The target is deoxyuridine 5'-triphosphate nucleotidohydrolase.

Target sequence: METLRVRVRRGVEASDLPLPEPASEHASGADLRSSEAGILQPGEIRAFGTGLSVEIPPGYEFQVRPRSGLALKSGVTVLNTPGTIDADYRGEIRVILYNASRVPFEVRRGDRVAQLVLAPVVRALWDEAECLEETSRQEGGFGSTGVR

Starting binder sequence: GMTAEERLEELLEQVAEQADNPEEVDPQEVMEALMDVYQEFAEETDDEEEIEEFGEEALDLFQKVIAFIMRNRQ

Modelled complex:
């Protein structure tokens, strides 16, 4: 597994919170904590600050992804996954949470509400063609993959 | 009896059958079903890595449902 150094600035609102840590020994994502507290009502979508800003190396991006355990235990997920953070963004990382359950969910300051994943970015150079080679594929989309 | 994995597959098929009727898909009902299936799997499985993988698959299904609803509301 390749690692990169990423410079990070911690705002006052997160000064006593640990920096993101891997969720498990082999996890690609690091737990991302909310610097804010609030109650997320059923069906509500709300952005929560993290107090973190980063300097991502060129050729990479951060992605804000949901924590599957949180989502399946509480019904609270990250709405726009992956939430892309471009290499030139220096603003605060914010997490957009969606409460898809029927009960209020309390976000406490310091709660691990998402995970942060560093990923390489590949950009396409277009090679325009008049026609494309035919392939065998399913065009159904949603049902073509199943669970396993 | 039907395993949690088979129940997840059945839910996927059920949502796919409603692809032409996005107004009939309720994300809260889907999430509730996913949470129930996940809880059952977690109670019946001792391996934490398997539980995490199952949760990621269930959550991936939910994200596809949300994307489907958002595309078809416009």
């Amino acid at each position: 597994m390749e690692t990169l150094r990423v410079r990070v600035r911690r705002g006052v609102e997160a000064s006593d919170l640990p920096l993101p840590e891997p969720a498990s020994e082999h996890a690609s994502g690091a737990d991302l904590r909310s610097s804010e507290a609030g109650i997320l009502q059923p069906g509500e979508i709300r952005a929560f600050g993290t107090g973190l800003s980063v300097e991502i190396p060129p050729g990479y991006e951060f992605q804000v992804r949901p924590r599957s355990g949180l989502a399946l235990k509480s019904g609270v997920t990250v709405l726009n996954t992956p939430g892309t953070i471009d290499a030139d963004y220096r603003g605060e990382i914010r997490v957009i949470l969606y409460n898809a359950s029927r009960v209020p969910f309390e976000v406490r300051r310091g709660d691990r509400v998402a995970q942060l994943v560093l990923a390489p970015v590949v950009r396409a150079l277009w090679d325009e063609a008049e026609c494309l080679e035919e392939t065998s594929r399913q065009e159904g989309g949603f049902g073509s993959t199943g669970v396993r | 009896g039907m395993t949690a994995e088979e129940r997840l597959e059945e839910l996927l098929e059920q949502v796919a059958e409603q692809a032409d009727n996005p107004e009939e898909v309720d994300p809260q009902e889907v999430m509730e079903a996913l949470m129930d299936v996940y809880q059952e799997f977690a109670e019946e499985t001792d391996d934490e890595e398997e539980i995490e993988e199952f949760g990621e698959e269930a959550l991936d299904l939910f994200q596809k449902v949300i994307a489907f609803i958002m595309r078809n509301r416009q």

All structures and outcomes here are computed rather than measured, with each substitution judged from a predicted interface.

## Positions 8, 9 and 52

The binder's Leu8 and Glu9 rest against target Val147, while its Glu52 grazes target Ser68. What follows from changing leucine 8 to glycine, glutamate 9 to phenylalanine and glutamate 52 to threonine?

Result: The variant underperforms the starting design in silico. Both Val147 contacts disappear, and glycine may also loosen the first helix.

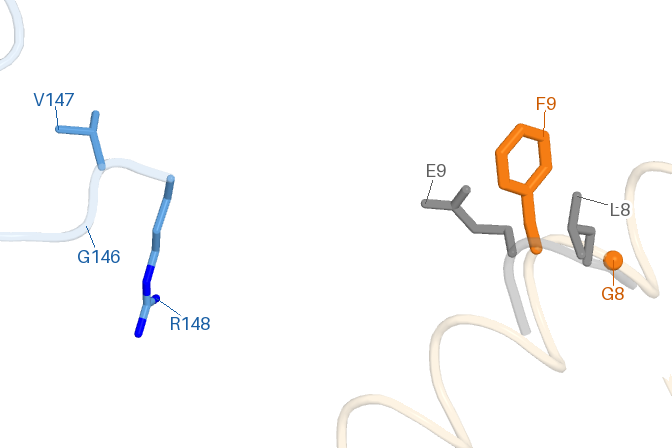
Glycine 8 and phenylalanine 9 near target Val147, with old side chains gray, new ones orange and target residues blue. Throughout, dashed lines are the polar contacts of just the one model drawn; a bond that most other predictions lack is treated as absent in the text.

## Positions 9, 59 and 62

What about glutamate 9 to asparagine, leucine 59 to arginine and phenylalanine 62 to tyrosine? Glu9 meets target Val147, Leu59 covers target Pro66, Ser68 and Ala71, and Phe62 touches target Thr77, Tyr98 and Ala100.

Result: The combination is predicted to be strongly deleterious, and no reliable complex emerges. Burying a charge and a hydroxyl in place of nonpolar groups is probably costly.

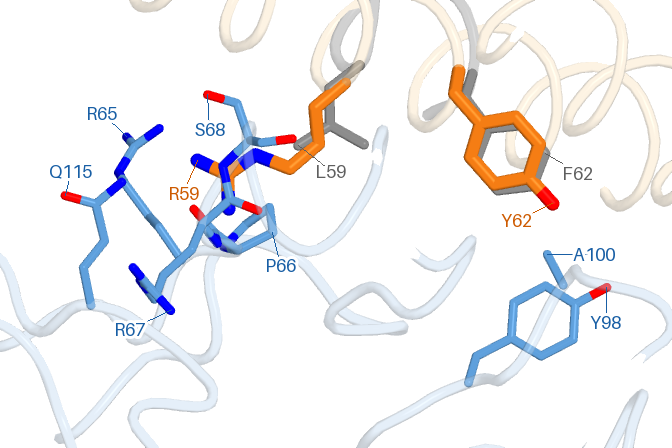
Arginine 59 and tyrosine 62, overlaid on the earlier pose, near target Pro66, Ser68 and Tyr98.

## Positions 38 and 63

Binder Tyr38 lies against target Leu72 and Lys73; binder Gln63 hydrogen-bonds to target Thr77 and the Val78 backbone. How do tyrosine 38 to methionine and glutamine 63 to tyrosine fare?

Result: This variant underperforms badly in silico, leaving the binder's placement uncertain. A bulky ring probably cannot reproduce glutamine's hydrogen bonds, though losing Tyr38 may also matter.

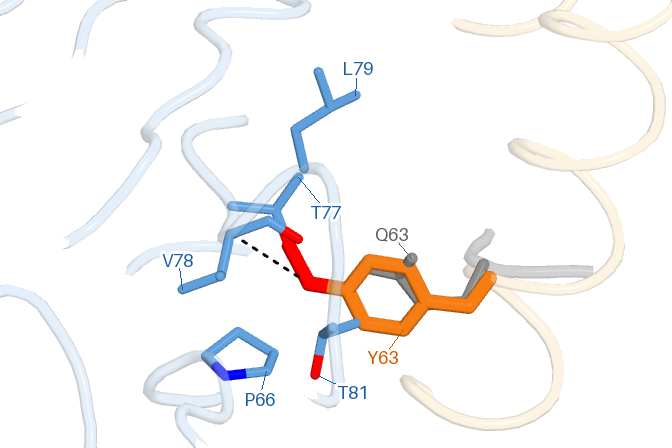
Tyrosine 63 near target Thr77, Val78 and Thr81.

## Positions 12, 16 and 32

Binder Leu12 touches target Phe142 and Gly146, Ala16 brushes that same phenylalanine, and Glu32 forms a salt bridge with target Arg102. What comes of leucine 12 to arginine, alanine 16 to valine and glutamate 32 to aspartate?

Result: The predicted effect is deleterious. The binder shifts, Val16 meets Phe142, and Arg12 finds no lasting partner. The shorter Asp32 keeps the salt bridge but loses its packing against Arg102, a possible cost.

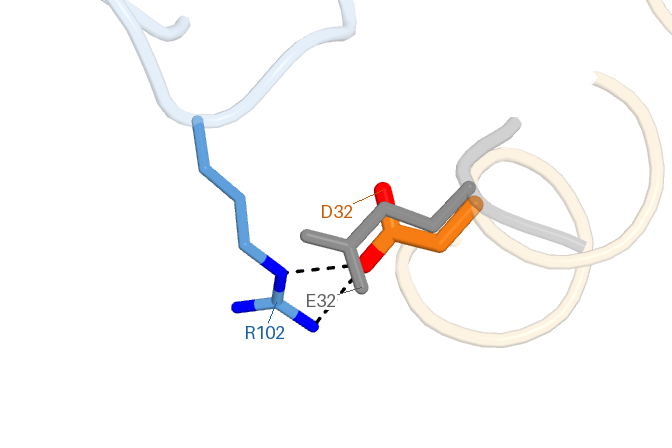
Aspartate 32 and target Arg102.

## Positions 34 and 42

On the binder's second helix, Leu34 grazes target Leu72 and Ala42 has no regular partner. What happens on changing leucine 34 to isoleucine and alanine 42 to glutamate?

Result: The variant outperforms the start in silico and becomes the best design so far. Glu42 forms a salt bridge with target Lys73, and the pose shifts, bringing binder Phe62 against target Ala71 and Leu72. The charge pair is a plausible cause, but neither substitution is tested alone.

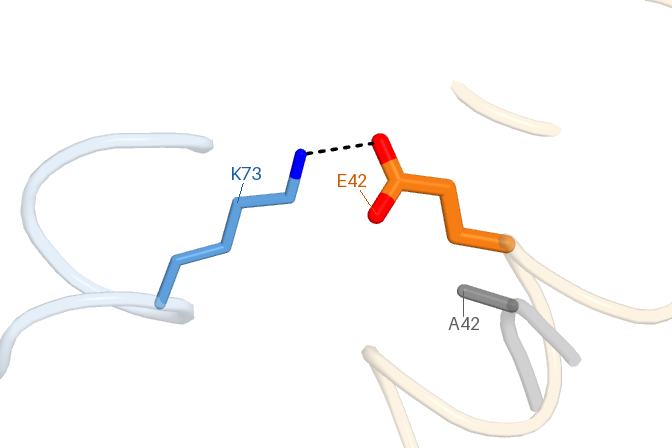
Glutamate 42 and target Lys73.

## Positions 56 and 59

On the binder's third helix, Glu56 skims target Ser68, and Leu59 sits against target Pro66 and Ser68. How does the interface respond to glutamate 56 to aspartate and leucine 59 to threonine?

Result: The pair is predicted to be strongly deleterious. Thr59 hydrogen-bonds to Ser68 but leaves Pro66, and binder Phe62 loses target Leu72. The polar bond apparently cannot replace leucine's packing.

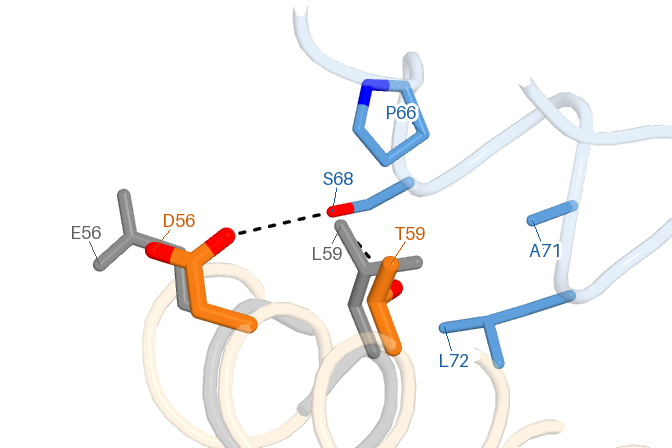
Threonine 59 and aspartate 56 near target Pro66 and Ser68.

## Positions 31, 49 and 66

What of methionine 31 to isoleucine, glutamate 49 to alanine and isoleucine 66 to valine? Met31 touches target Ala100, Glu49 has no lasting contact, and Ile66 meets target Thr77 and Tyr98.

Result: Predicted to be beneficial together, all three join the best design so far. Ile31 and Val66 keep the same partners, while binder Met70 gains target Ile45. More compact side chains may let the helices settle, though no single substitution can take the credit.

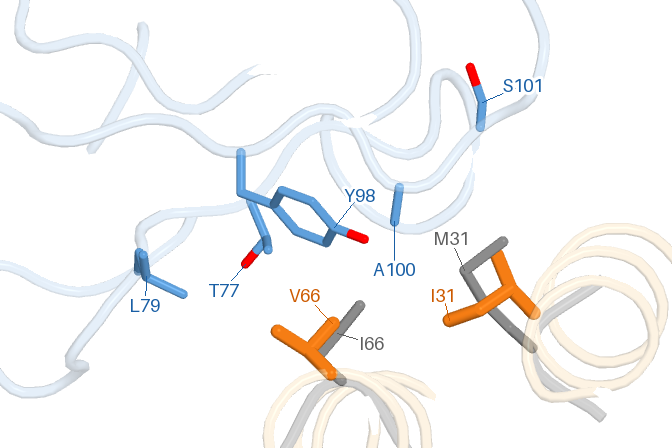
Valine 66 and isoleucine 31 near target Thr77, Tyr98 and Ala100.

## Positions 20, 33 and 60

The binder's Asp20, Ala33 and Asp60 make no persistent target contact. What is the effect of aspartate 20 to glutamine, alanine 33 to glycine and aspartate 60 to valine?

Result: The set is predicted to be neutral and is not kept. The new residues also stay clear of the target, which probably explains it.

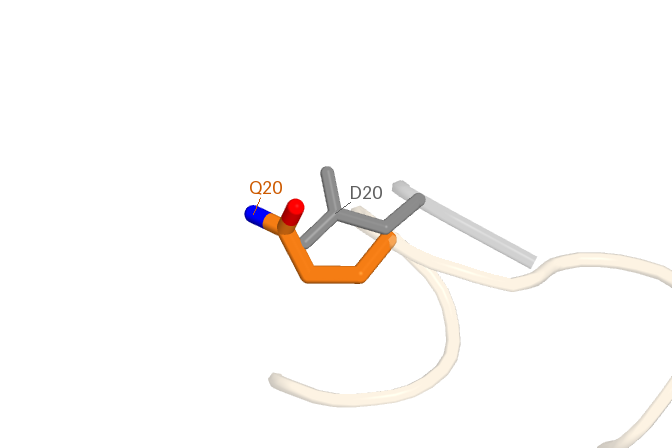
Glutamine 20, with no target residue close enough to draw.

## Positions 26, 31 and 55

Binder Asp26 and Gly55 lightly touch target Arg102 and Leu72 respectively, and Ile31 rests on target Ala100. Where do aspartate 26 to tryptophan, isoleucine 31 to tryptophan and glycine 55 to valine lead?

Result: In silico the variant underperforms by a wide margin, with no dependable docking. All three add bulk, so crowding is a likely cause.

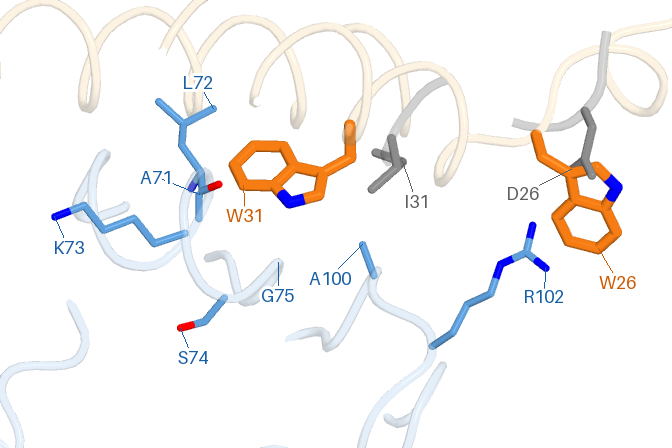
Tryptophans 26 and 31, overlaid on the earlier pose, near target Ala100 and Arg102.

## Positions 35, 59 and 70

Binder Met35 spans target Leu72 through Gly75, Leu59 covers target Pro66 and Ser68, and Met70 meets target Ile45, Leu79 and Tyr98. What follows from methionine 35 to phenylalanine, leucine 59 to serine and methionine 70 to phenylalanine?

Result: The prediction is strongly deleterious, and the binder cannot be placed with confidence. Rigid rings may fit poorly where flexible methionines lie, and serine gives up leucine's nonpolar surface.

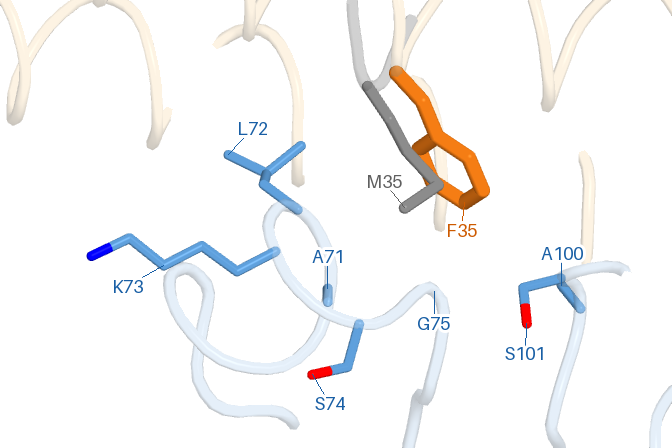
Phenylalanine 35 near target Leu72 through Gly75.

## Positions 59 and 73

How about leucine 59 to valine and arginine 73 to leucine? Leu59 contacts target Pro66 and Ser68, while binder Arg73 hydrogen-bonds to the backbone of target Gly43.

Result: The variant underperforms in silico. Val59 touches target Ser68 and Leu72 but misses Pro66, and Leu73 cannot make arginine's hydrogen bond. Either loss could contribute.

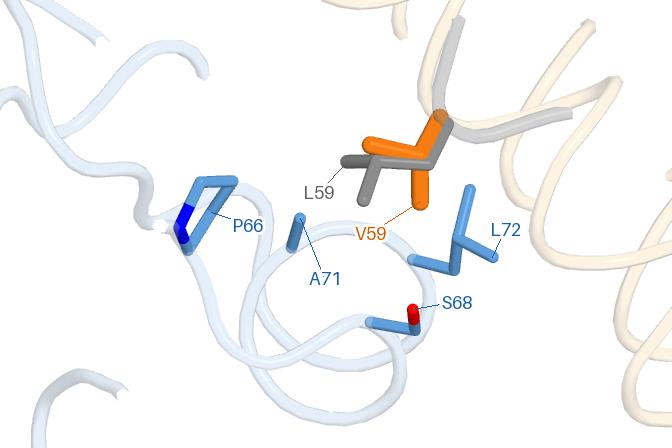
Valine 59 near target Pro66, Ser68 and Leu72.

## Positions 10, 69 and 70

Binder Glu10 has no regular partner, Ile69 grazes target Tyr98, and Met70 reaches target Ile45, Leu79 and Tyr98. What comes of glutamate 10 to alanine, isoleucine 69 to valine and methionine 70 to valine?

Result: The predicted effect is neutral, so the best design so far stands. Val70 loses Ile45, while binder Gln39 gains contacts with target Leu72 and Lys73, perhaps compensating.

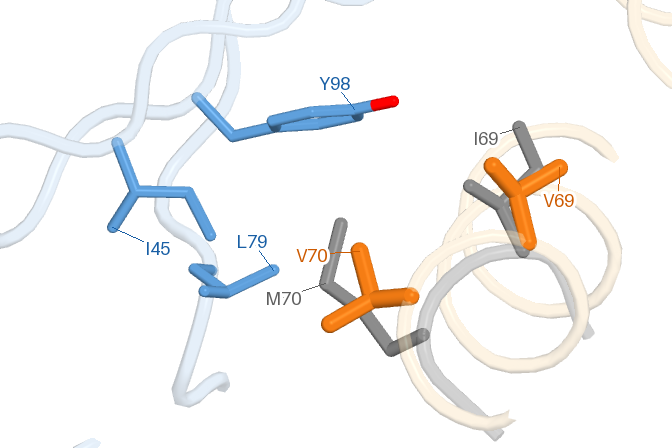
Valines 69 and 70 near target Ile45, Leu79 and Tyr98.

## Positions 58 and 66

Binder Ala58 sits against target Leu72, and Val66 against target Thr77 and Tyr98. How do alanine 58 to tyrosine and valine 66 to phenylalanine fare?

Result: Together they underperform heavily in silico. Phe66 adds target Leu79, but binder Ile31, Gln63 and Met70 each lose a packing contact. The rings may prop the surfaces apart.

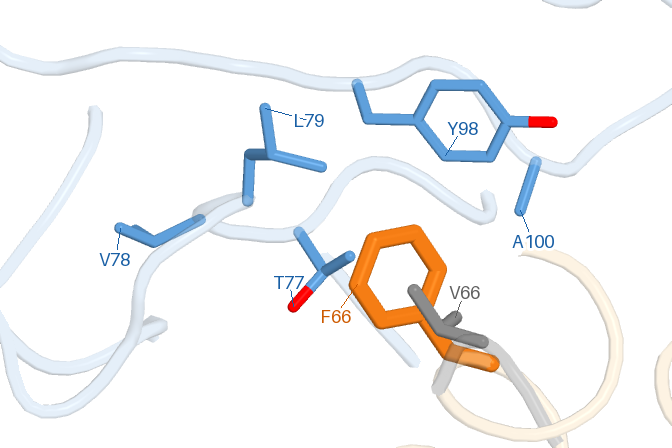
Phenylalanine 66 near target Thr77, Leu79 and Tyr98.

## Positions 28, 34 and 38

Binder Gln28 hydrogen-bonds to the target's Ala100 backbone and leans on its Arg102; Leu72 of the target is brushed by binder Ile34, and Tyr38 covers target Leu72 and Lys73. What about glutamine 28 to valine, isoleucine 34 to methionine and tyrosine 38 to valine?

Result: These are predicted to be strongly deleterious as a group. Met34 settles against Leu72, but Val28 lacks the hydrogen bond and Val38 misses Lys73. Removing the broad ring may leave this target helix poorly covered.

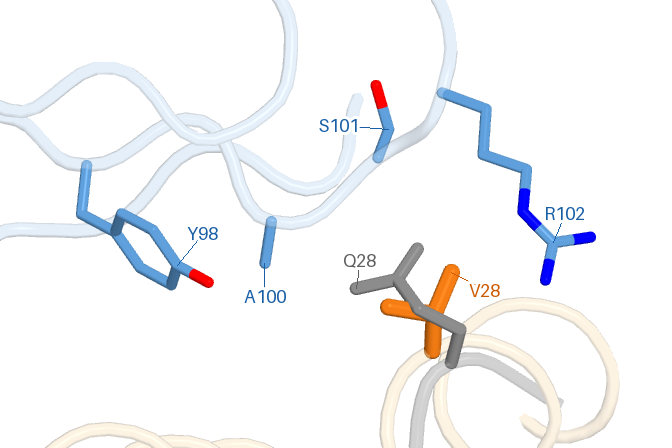
Valine 28 near target Ala100 and Arg102.

## Positions 12 and 28

Binder Leu12 by now has no lasting target contact, while Gln28 engages target Ala100 and Arg102. What happens with leucine 12 to arginine and glutamine 28 to arginine?

Result: The variant ties in silico and is not kept. Arg12 stays unengaged; Arg28 loses the hydrogen bond and only skims Arg102, suggesting that this bond is dispensable.

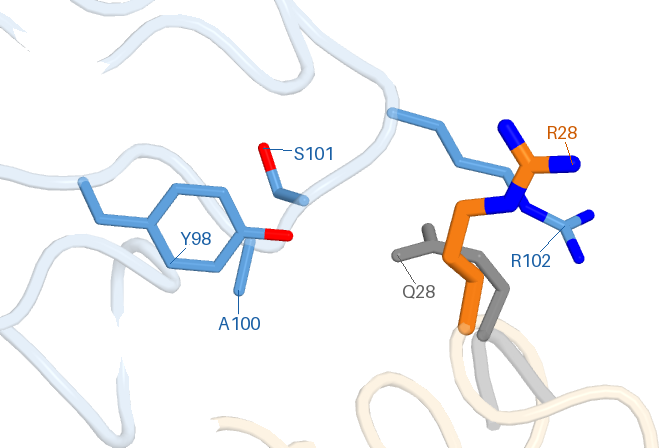
Arginine 28 near target Ala100 and Arg102.

## Positions 36, 52 and 70

What of aspartate 36 to alanine, glutamate 52 to aspartate and methionine 70 to valine? Only Met70 has steady partners, target Ile45, Leu79 and Tyr98.

Result: The substitutions are predicted to be neutral and are left behind. Val70 retains only Leu79, and binder Gln39 again engages target Leu72 and Lys73. Methionine's full reach seems unnecessary here.

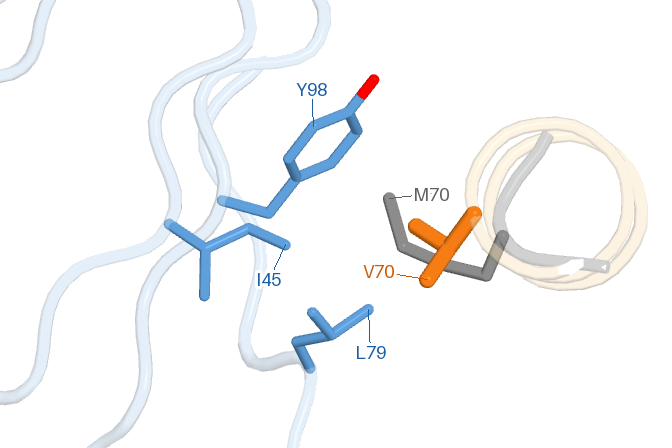
Valine 70 near target Ile45, Leu79 and Tyr98.

## What the target wants

The best design overall carries Ile31, Ile34, Glu42, Ala49 and Val66. It far outperforms the start in silico, with a confidently predicted interface.

Final sequence: GMTAEERLEELLEQVAEQADNPEEVDPQEVIEAIMDVYQEFEEETDDEAEIEEFGEEALDLFQKVVAFIMRNRQ

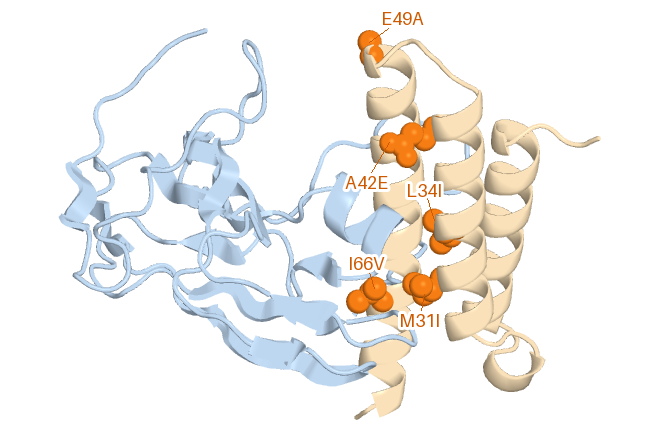
The final complex, with the target pale blue, the binder pale orange and side chains that differ from the start as orange spheres.

The predictions favor a largely nonpolar face on the binder's second and third helices. Flexible Met35, broad Tyr38 and small Ala58 surround target Leu72, while aromatic Phe62 and compact Ile31 and Val66 cover the target's Thr77, Tyr98 and Ala100 patch. Leucine appears best suited to position 59, beside target Pro66: every variant replacing it underperforms, although each carries other substitutions.

Around this face, the predictions favor matched polar groups: binder Glu32 and Glu42 opposite target Arg102 and Lys73, and binder Gln63 and Arg73 hydrogen-bonding to target Thr77 and Gly43. The binder appears to tolerate arginine at 28 and valine at 70. Judging from combined substitutions, the things to avoid are large rings at 31, 35, 58, 63 and 66, and shorter, polar or charged side chains at 59.